Side-chain replacements in an antibody Fv modelled against ChrR

Target, the bacterial anti-ECF sigma factor ChrR: MTEIVWKRLEDVTPQYVTEGISVCLLWQGKSNSQAMVVEIAPGAKWNGIDSHDDNSEEIFVISGIFNDGLRDYPAGTFIHHPIGSSHIPQSMTGCKLFIFYPAKLSK

Starting Fv: VH: QVQLVQSGAEVKKPGASVKVSCKASGYTFTAYEMHWVRQAPGQGLEWIGYILPYNGNTYYNQKFKNRVTMTRDTSTSTAYMELSRLRSEDTAVYYCARFHESPFRQTYRMNIWGQGTTLTVSS VL: DIQMTQSPSSLSASVGDRVTITCKASQSVKRYGFKYLNWYQQKPGKAPKLLIYAASILQSGVPSRFSGSGSGTDFTLTISPVQAEDFATYYCQQVYELPYTFGAGTKLELK

The two are predicted to dock like this:
Amino acid sequence: MTEIVWKRLEDVTPQYVTEGISVCLLWQGKSNSQAMVVEIAPGAKWNGIDSHDDNSEEIFVISGIFNDGLRDYPAGTFIHHPIGSSHIPQSMTGCKLFIFYPAKLSK
Amino acid sequence: QVQLVQSGAEVKKPGASVKVSCKASGYTFTAYEMHWVRQAPGQGLEWIGYILPYNGNTYYNQKFKNRVTMTRDTSTSTAYMELSRLRSEDTAVYYCARFHESPFRQTYRMNIWGQGTTLTVSS
Amino acid sequence: DIQMTQSPSSLSASVGDRVTITCKASQSVKRYGFKYLNWYQQKPGKAPKLLIYAASILQSGVPSRFSGSGSGTDFTLTISPVQAEDFATYYCQQVYELPYTFGAGTKLELK
Repeated sequence: MTEIVWKRLEDVTPQYVTEGISVCLLWQGKSNSQAMVVEIAPGAKWNGIDSHDDNSEEIFVISGIFNDGLRDYPAGTFIHHPIGSSHIPQSMTGCKLFIFYPAKLSK
Repeated sequence: QVQLVQSGAEVKKPGASVKVSCKASGYTFTAYEMHWVRQAPGQGLEWIGYILPYNGNTYYNQKFKNRVTMTRDTSTSTAYMELSRLRSEDTAVYYCARFHESPFRQTYRMNIWGQGTTLTVSS
Repeated sequence: DIQMTQSPSSLSASVGDRVTITCKASQSVKRYGFKYLNWYQQKPGKAPKLLIYAASILQSGVPSRFSGSGSGTDFTLTISPVQAEDFATYYCQQVYELPYTFGAGTKLELK
């Protein structure tokens, strides 16, 4: 079965992971791969540490300014967070991110 | 090679204290909470608490709050759990476990465990 | 505190069988569609080993004969087909709220 999957962001109901941070899951692939849009409201910050154990995290900043605890990334920025890295996602301005978690190879 | 190596078996008398170590290697020690879990002989798993090595913050299960202290040494990548005023019912295997969290995916798990430290409390 | 009730406490199976283990939480361990339920395997004398997290996601390196399902308060671990190395004790764990709690375990024995 060929599965072309497409979604308009406006048709996806956001799920909040904490106050001020929401996730719209666009696609669930094999081996725990996923594509999503994340919105971080102005001044919102993850209260903990985001760690990458099984998948890298590929981020494209759609709008606003994203901060990963190390630096600011304006719209149009691509960020690769490798397996083994960690950060504290936040945004003073608010931001919208496309995030892809690639499949980790398995047997 | 991500691993957690714990200190050796301990034999203690009631009223004493024990301090178990858990040395981490192969990953960034400060990037993950370290959780402690115990298992009495023939029994199930019991969660004790955690420490976040980044800042030293702890949370203890109320059952142990007055008797447990968790610390860490970031220079040696080692977590410690001290249990005081020991009782015979504290006889158990004590495990450290690395806790992984992924906020955008909301997944949380103890994915790496130490080998366990056997504590025997007997008079 | 959230209590986790596993059933059965033990069961016997033969290699090749399909086995189902259940875990019931005293309150929902789901938030915004996310499920905060893990499964661990433990063999005698060894530390627990993570099998499944988020109710249904296999940990890397875990065989596909293990699967998890469920939502809210009711969760299931299925092993099909059972292999010789699967005889062990299985624990569920909620990670929805502190203190995190485990079920009492289900021992899977060779028939």

Heavy- and light-chain residues carry the prefixes H: and L:, unprefixed residues are the target's, and numbering is sequential along each chain. The site comprised a hydrophobic pocket (Ile21, Val23, Val38, Pro89, Ile99), an aspartate-rich stretch from Trp46 to Asn55, and patches around Tyr16 and Asn32. All structures and outcomes were computed rather than measured, and real binding may differ.

Variant 1. The starting Fv, as the first working design, received leucine in place of H:His100 and glycine in place of H:Phe104, both in CDR-H3. The histidine had hydrogen-bonded to the Ser51 and Asp53 backbone, and the phenylalanine had occupied the pocket. Where these replacements were made, predicted affinity fell sharply. No reliable binding arrangement emerged, plausibly because glycine left the pocket empty, although leucine may have contributed.

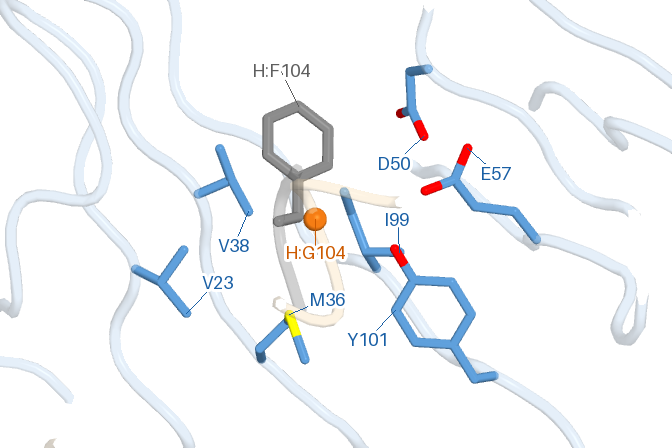
Glycine in place of H:Phe104 near Val23, Val38 and Ile99, with the old residue gray, the new orange and the target blue. Only one of the repeated predictions is pictured each time, with dashes for its possible hydrogen bonds; the text goes by what most predictions agree on, which may be fewer bonds.

Variant 2. Histidine stood in place of H:Tyr32 (CDR-H1) and phenylalanine in place of H:His100, both originals having rested against Ser51. The pair seemed to leave predicted affinity about where it was. H:His32 only grazed Ser51 and Ser86, while H:Phe100 lay along Ser51, His52 and Asp53, perhaps offsetting the lost hydrogen bonds through packing.

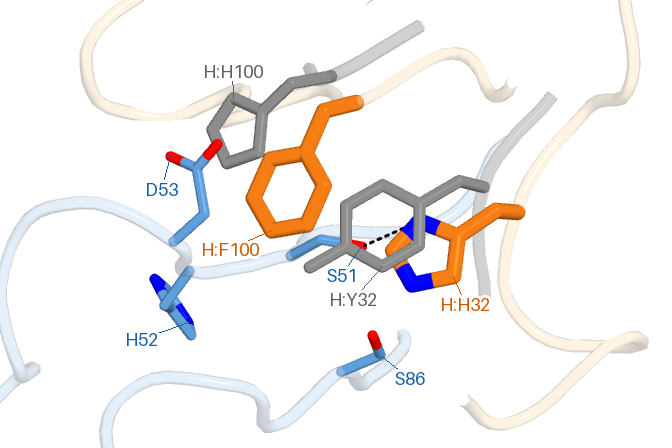
Phenylalanine in place of H:His100 and histidine in place of H:Tyr32, near Ser51, His52 and Asp53.

Variant 3. Valine was put in place of H:Pro103, which had contacted Trp46 and Asp50, and tryptophan in place of the pocket residue H:Phe104. When both were applied, modelled binding weakened greatly. The Fv could not be placed with certainty. The larger indole or the branched valine may have crowded the loop tip.

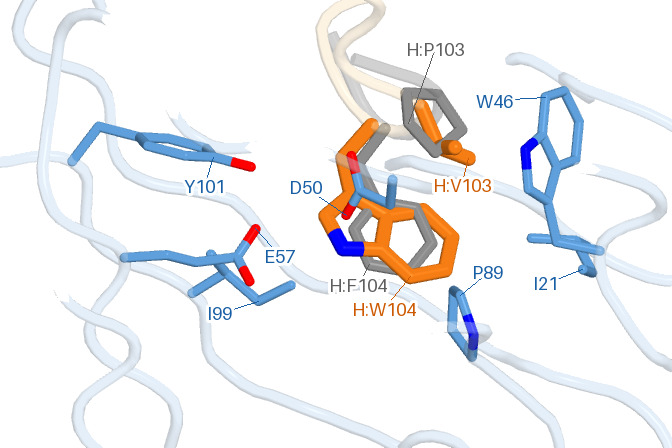
Tryptophan in place of H:Phe104 and valine in place of H:Pro103, near Trp46, Asp50 and Ile99.

Variant 4. This mutant had phenylalanine in place of H:Tyr32, beside Ser51, and proline in place of H:Phe104, in the pocket. Its computed binding was much diminished. No dependable complex was obtained. Proline lacks an aromatic ring's reach and constrains the backbone, making it the likelier cause, though it was not tested alone.

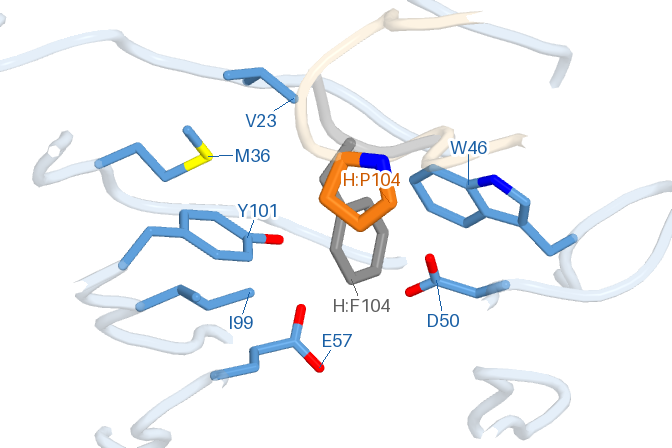
Proline in place of H:Phe104, near Val23, Met36 and Ile99.

Variant 5. Serine went in place of H:Ala31, whose backbone had bonded to Ser51, and isoleucine in place of the pocket-filling H:Phe104. In this variant, predicted recognition was far poorer. The binding geometry was unresolved. Unless serine was responsible, hydrophobicity alone apparently did not satisfy the pocket.

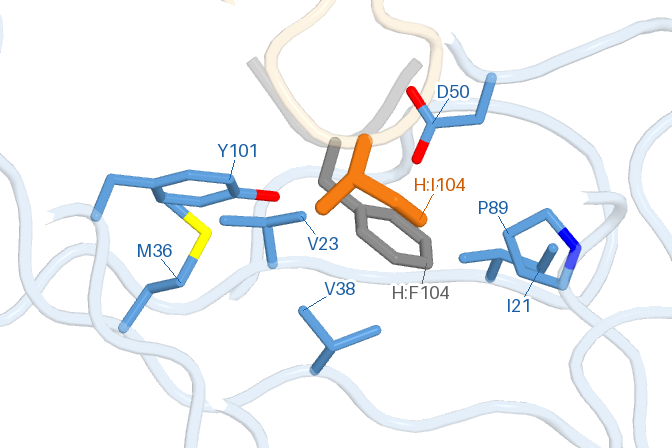
Isoleucine in place of H:Phe104, near Ile21, Val23 and Val38.

Variant 6. Phenylalanine stood in place of framework residue L:Tyr53, which had brushed Asn32 and Asp54, and alanine in place of L:Ser60 (CDR-L2), which had brushed Asp54 and Lys104. With these swapped in, the Fv was expected to bind much like the working design. L:Phe53 kept its marginal contacts, L:Ala60 had no persistent ones, and H:Tyr32 gained packing against Asp53. Neither hydroxyl appeared important here.

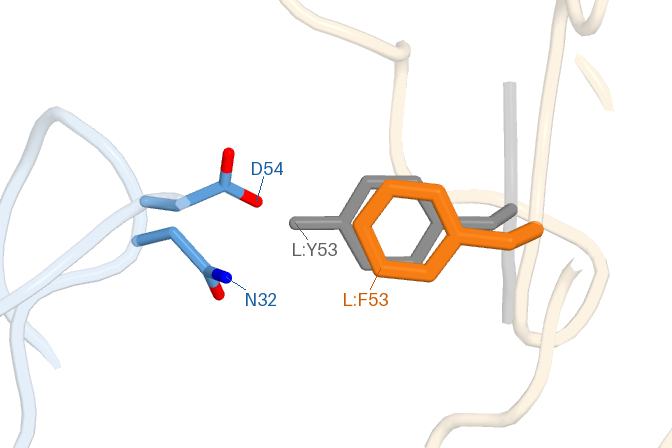
Phenylalanine in place of L:Tyr53, near Asn32 and Asp54.

Variant 7. Serine was put in place of H:Arg105, which had hydrogen-bonded to Asn32, Gln34 and Asn55 and leaned on Tyr101. Where this replacement was made, predicted affinity was essentially preserved. Serine kept only the Tyr101 contact, and H:Phe104 took over from H:Gln106 against Val17. New hydrogen bonds from H:Glu101 to Ser51 and H:Ser102 to Asp50 may have compensated.

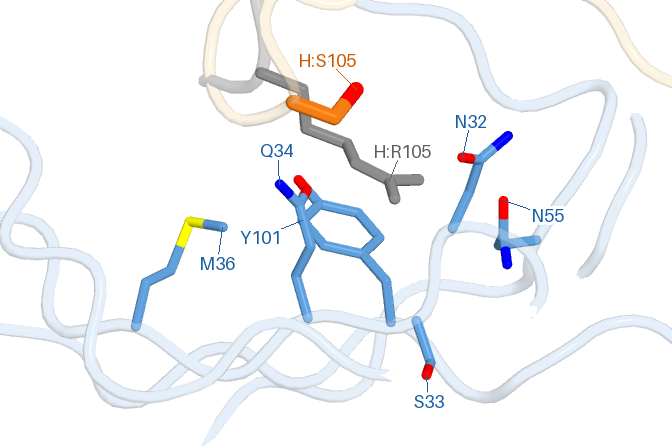
Serine in place of H:Arg105, near Asn32, Gln34, Asn55 and Tyr101.

Variant 8. Serine went in place of H:Glu101, which had lain against Ile49 and paired its backbone with that of Ser51, and alanine in place of H:Pro103, beside Trp46 and Asp50. Together they left predicted affinity much higher, and this became the working design. H:Ser101 kept the pairing and hydrogen-bonded to the Ile49 backbone. H:Ala103 retained the packing and added a backbone bond to Asp50, while L:Arg31 bonded to the Val17 backbone. Alanine offers an amide hydrogen that proline lacks, and serine removes a negative charge near an acidic surface; either could have helped.

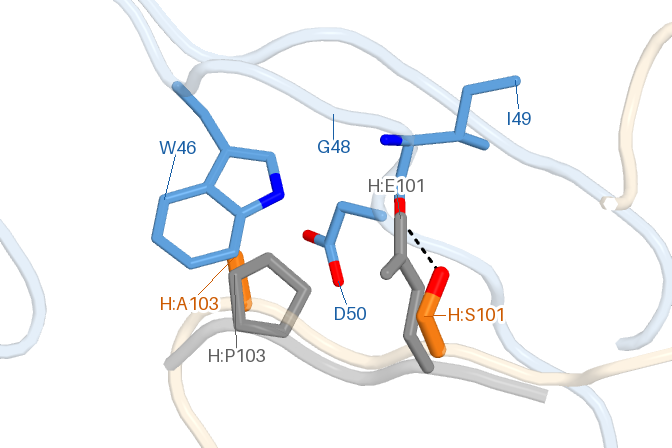
Serine in place of H:Glu101 and alanine in place of H:Pro103, near Trp46, Ile49 and Asp50.

Variant 9. Leucine stood in place of H:Arg105, which now bonded to Asn32 and Asn55 and touched Met36 and Tyr101. When this was applied, modelled binding weakened. Leucine rested against Gln34 and Tyr101, and L:Arg31 lost its bond to Val17. Since serine had been tolerated, albeit in the earlier background, polarity may have mattered more than charge.

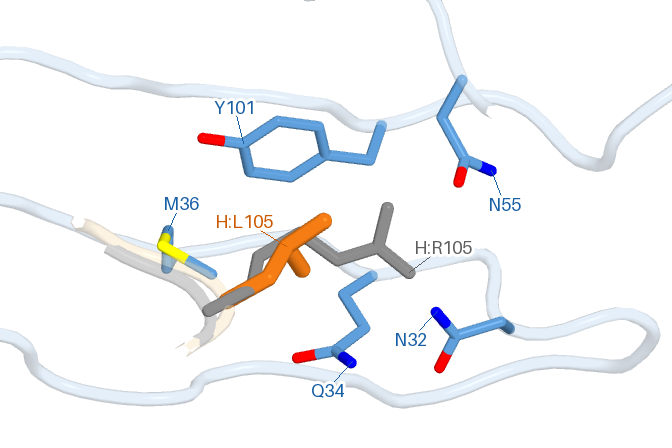
Leucine in place of H:Arg105, near Gln34, Asn55 and Tyr101.

Variant 10. This mutant carried glycine in place of H:Ala31, whose backbone had bonded to Ser51. Its computed binding was enhanced, and the replacement was carried forward. The glycine backbone bonded to Ser86 as well as Ser51, and its flexibility may have let CDR-H1 settle with less strain.

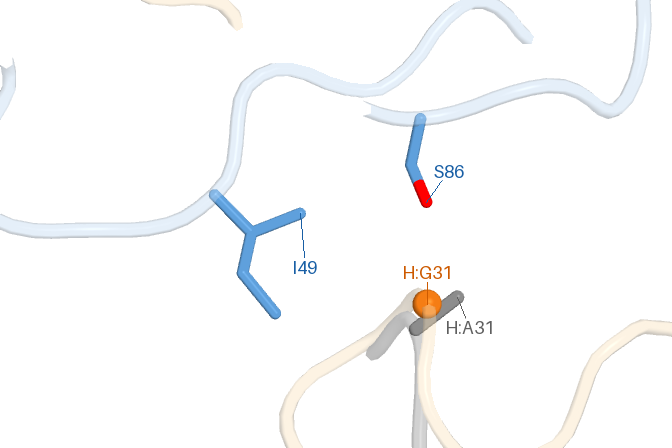
Glycine in place of H:Ala31, near Ile49 and Ser86.

Variant 11. Tryptophan was put in place of H:Ala103, beside Trp46 and Asp50, and leucine in place of L:Tyr32 (CDR-L1), which had covered Gln15 and Tyr16. In this variant, predicted recognition was far poorer. The Fv shifted, and L:Leu32 met Gln15 and Val23. H:Trp103 entered the pocket and bonded to Asp50, Glu57 and Tyr101, while H:Phe104 lost Ile21, Pro89 and Ile99. Displacing the phenylalanine may have cost more than the new contacts returned.

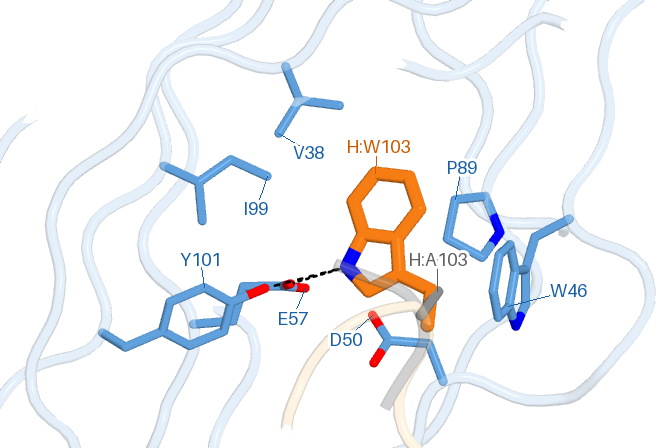
Tryptophan in place of H:Ala103, near Trp46, Asp50, Glu57 and Ile99.

Variant 12. Arginine went in place of H:Ala103, next to Trp46 and Asp50, and valine in place of L:Tyr32, next to Gln15 and Tyr16. With these swapped in, the Fv ended up a much weaker predicted binder. Arginine stretched along Trp46, Gly48, Ile49 and Asp50, bonding to the Ile49 backbone as H:Ser101 lost that bond. Valine reached only Gln15. Crowding in CDR-H3, loss of the light-chain ring, or both could have been responsible.

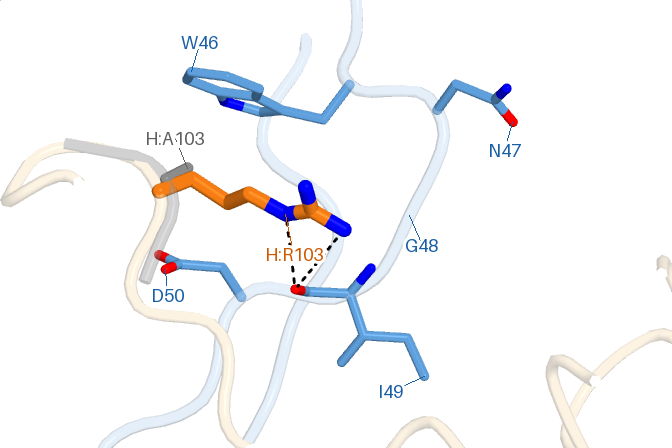
Arginine in place of H:Ala103, near Trp46, Ile49 and Asp50.

Variant 13. Valine stood in place of both H:Leu52 (CDR-H2), which had touched Ile49, and the pocket residue H:Phe104. Where these replacements were made, predicted affinity dropped steeply. No well-defined complex resulted. Valine was probably too short for the pocket, although the change beside Ile49 could also have mattered.

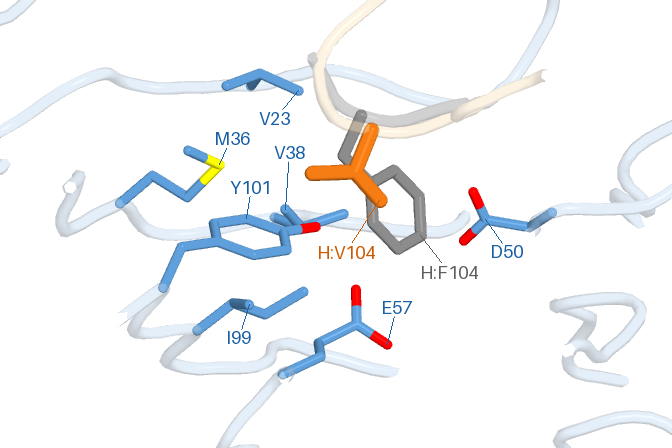
Valine in place of H:Phe104, near Val23, Val38 and Ile99.

Variant 14. Alanine returned in place of H:Gly31, which had bonded to Ser51 and Ser86, with isoleucine in place of H:Ala103, beside Trp46 and Asp50. The pair left computed affinity much lower. Those contacts all persisted and isoleucine also reached Val17, so contacts did not explain the loss. Its size suggested a penalty for isoleucine beyond the reversal of variant 10.

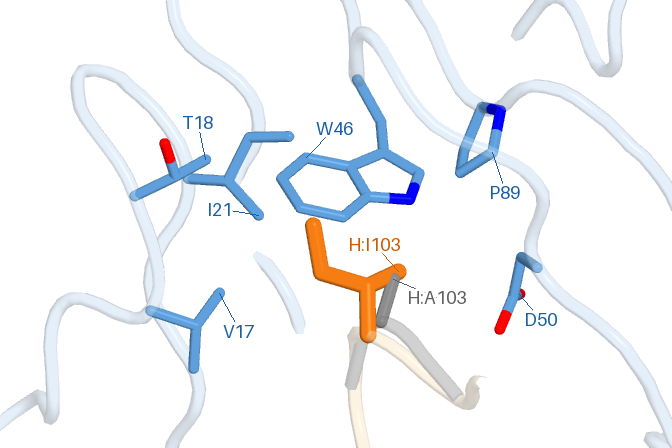
Isoleucine in place of H:Ala103, near Val17, Trp46 and Asp50.

Variant 15. Leucine was put in place of L:Phe34, which had rested on Val17. When this was applied, modelled binding weakened. Leucine made no lasting contact, and L:Arg31 lost its hold on Tyr16 and Val17. The ring may have braced CDR-L1 against this strand.

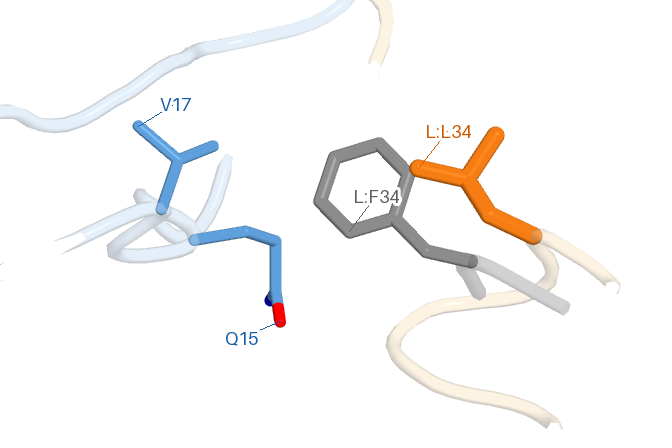
Leucine in place of L:Phe34, near Gln15 and Val17.

Variant 16. This mutant had tyrosine in place of H:Phe104, in the hydrophobic pocket. Its computed binding was about the same, and the working design kept phenylalanine. Tyrosine made the same pocket contacts, and L:Tyr32 gained a bond to the Tyr16 backbone. The shared six-membered ring probably preserved the fit.

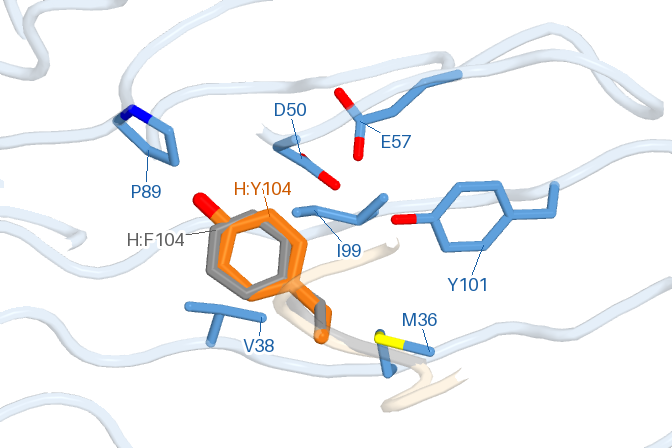
Tyrosine in place of H:Phe104, near Val38, Glu57, Pro89 and Ile99.

Variant 17. Valine went in place of H:His100, which had bonded to the Ser51 backbone and contacted Asp53, and aspartate in place of L:Gly33, which had skimmed Gln15. In this variant, predicted recognition was better, and both were retained. Valine lay against Asp53, aspartate still only skimmed Gln15, and L:Tyr32 bonded to the Tyr16 backbone. However, H:Tyr32 lost its Asp53 contacts and H:Ser101 its Ile49 bond. The contacts gave no clear explanation, and neither replacement could be credited alone.

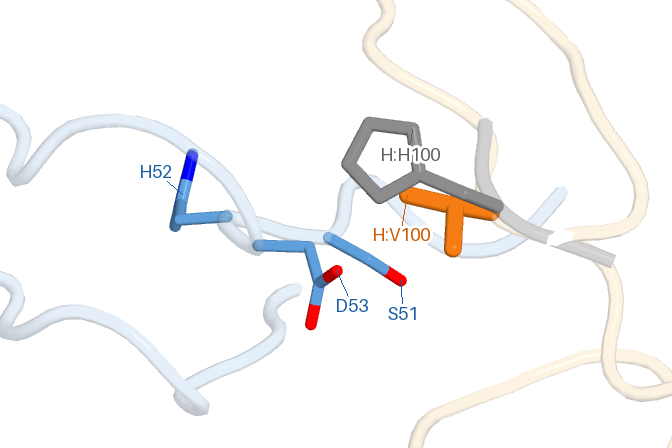
Valine in place of H:His100, near Ser51, His52 and Asp53.

Variant 17 ranked highest overall, with a well-defined interface and predicted binding far better than that of the starting Fv. It differed from the start by H:Gly31, H:Val100, H:Ser101, H:Ala103 and L:Asp33.

Final Fv: VH: QVQLVQSGAEVKKPGASVKVSCKASGYTFTGYEMHWVRQAPGQGLEWIGYILPYNGNTYYNQKFKNRVTMTRDTSTSTAYMELSRLRSEDTAVYYCARFVSSAFRQTYRMNIWGQGTTLTVSS VL: DIQMTQSPSSLSASVGDRVTITCKASQSVKRYDFKYLNWYQQKPGKAPKLLIYAASILQSGVPSRFSGSGSGTDFTLTISPVQAEDFATYYCQQVYELPYTFGAGTKLELK

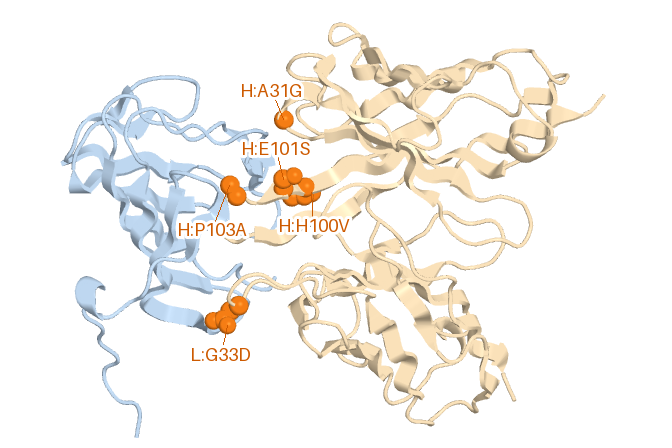
The final complex, with the target pale blue, the Fv pale orange and side chains differing from the start as orange spheres.

Overall, the predictions favored phenylalanine or tyrosine at H:104 for the hydrophobic pocket, with small residues along the backbone from Ile49 to Ser51: glycine at H:31, and serine at H:101 together with alanine at H:103. The acidic Asp53 and Asp54 were met by salt bridges from H:Arg98 and H:Arg109, which were never varied. Aromatic residues at L:34 and probably L:32 suited the strand from Gln15 to Val17. Position H:100 did not require a hydrogen-bonding side chain, whereas H:105 appeared to prefer a polar one. The predictions disfavored leucine at H:105 or L:34 and, on the evidence of paired replacements only, larger residues at H:103 and glycine, proline, valine, isoleucine or tryptophan at H:104.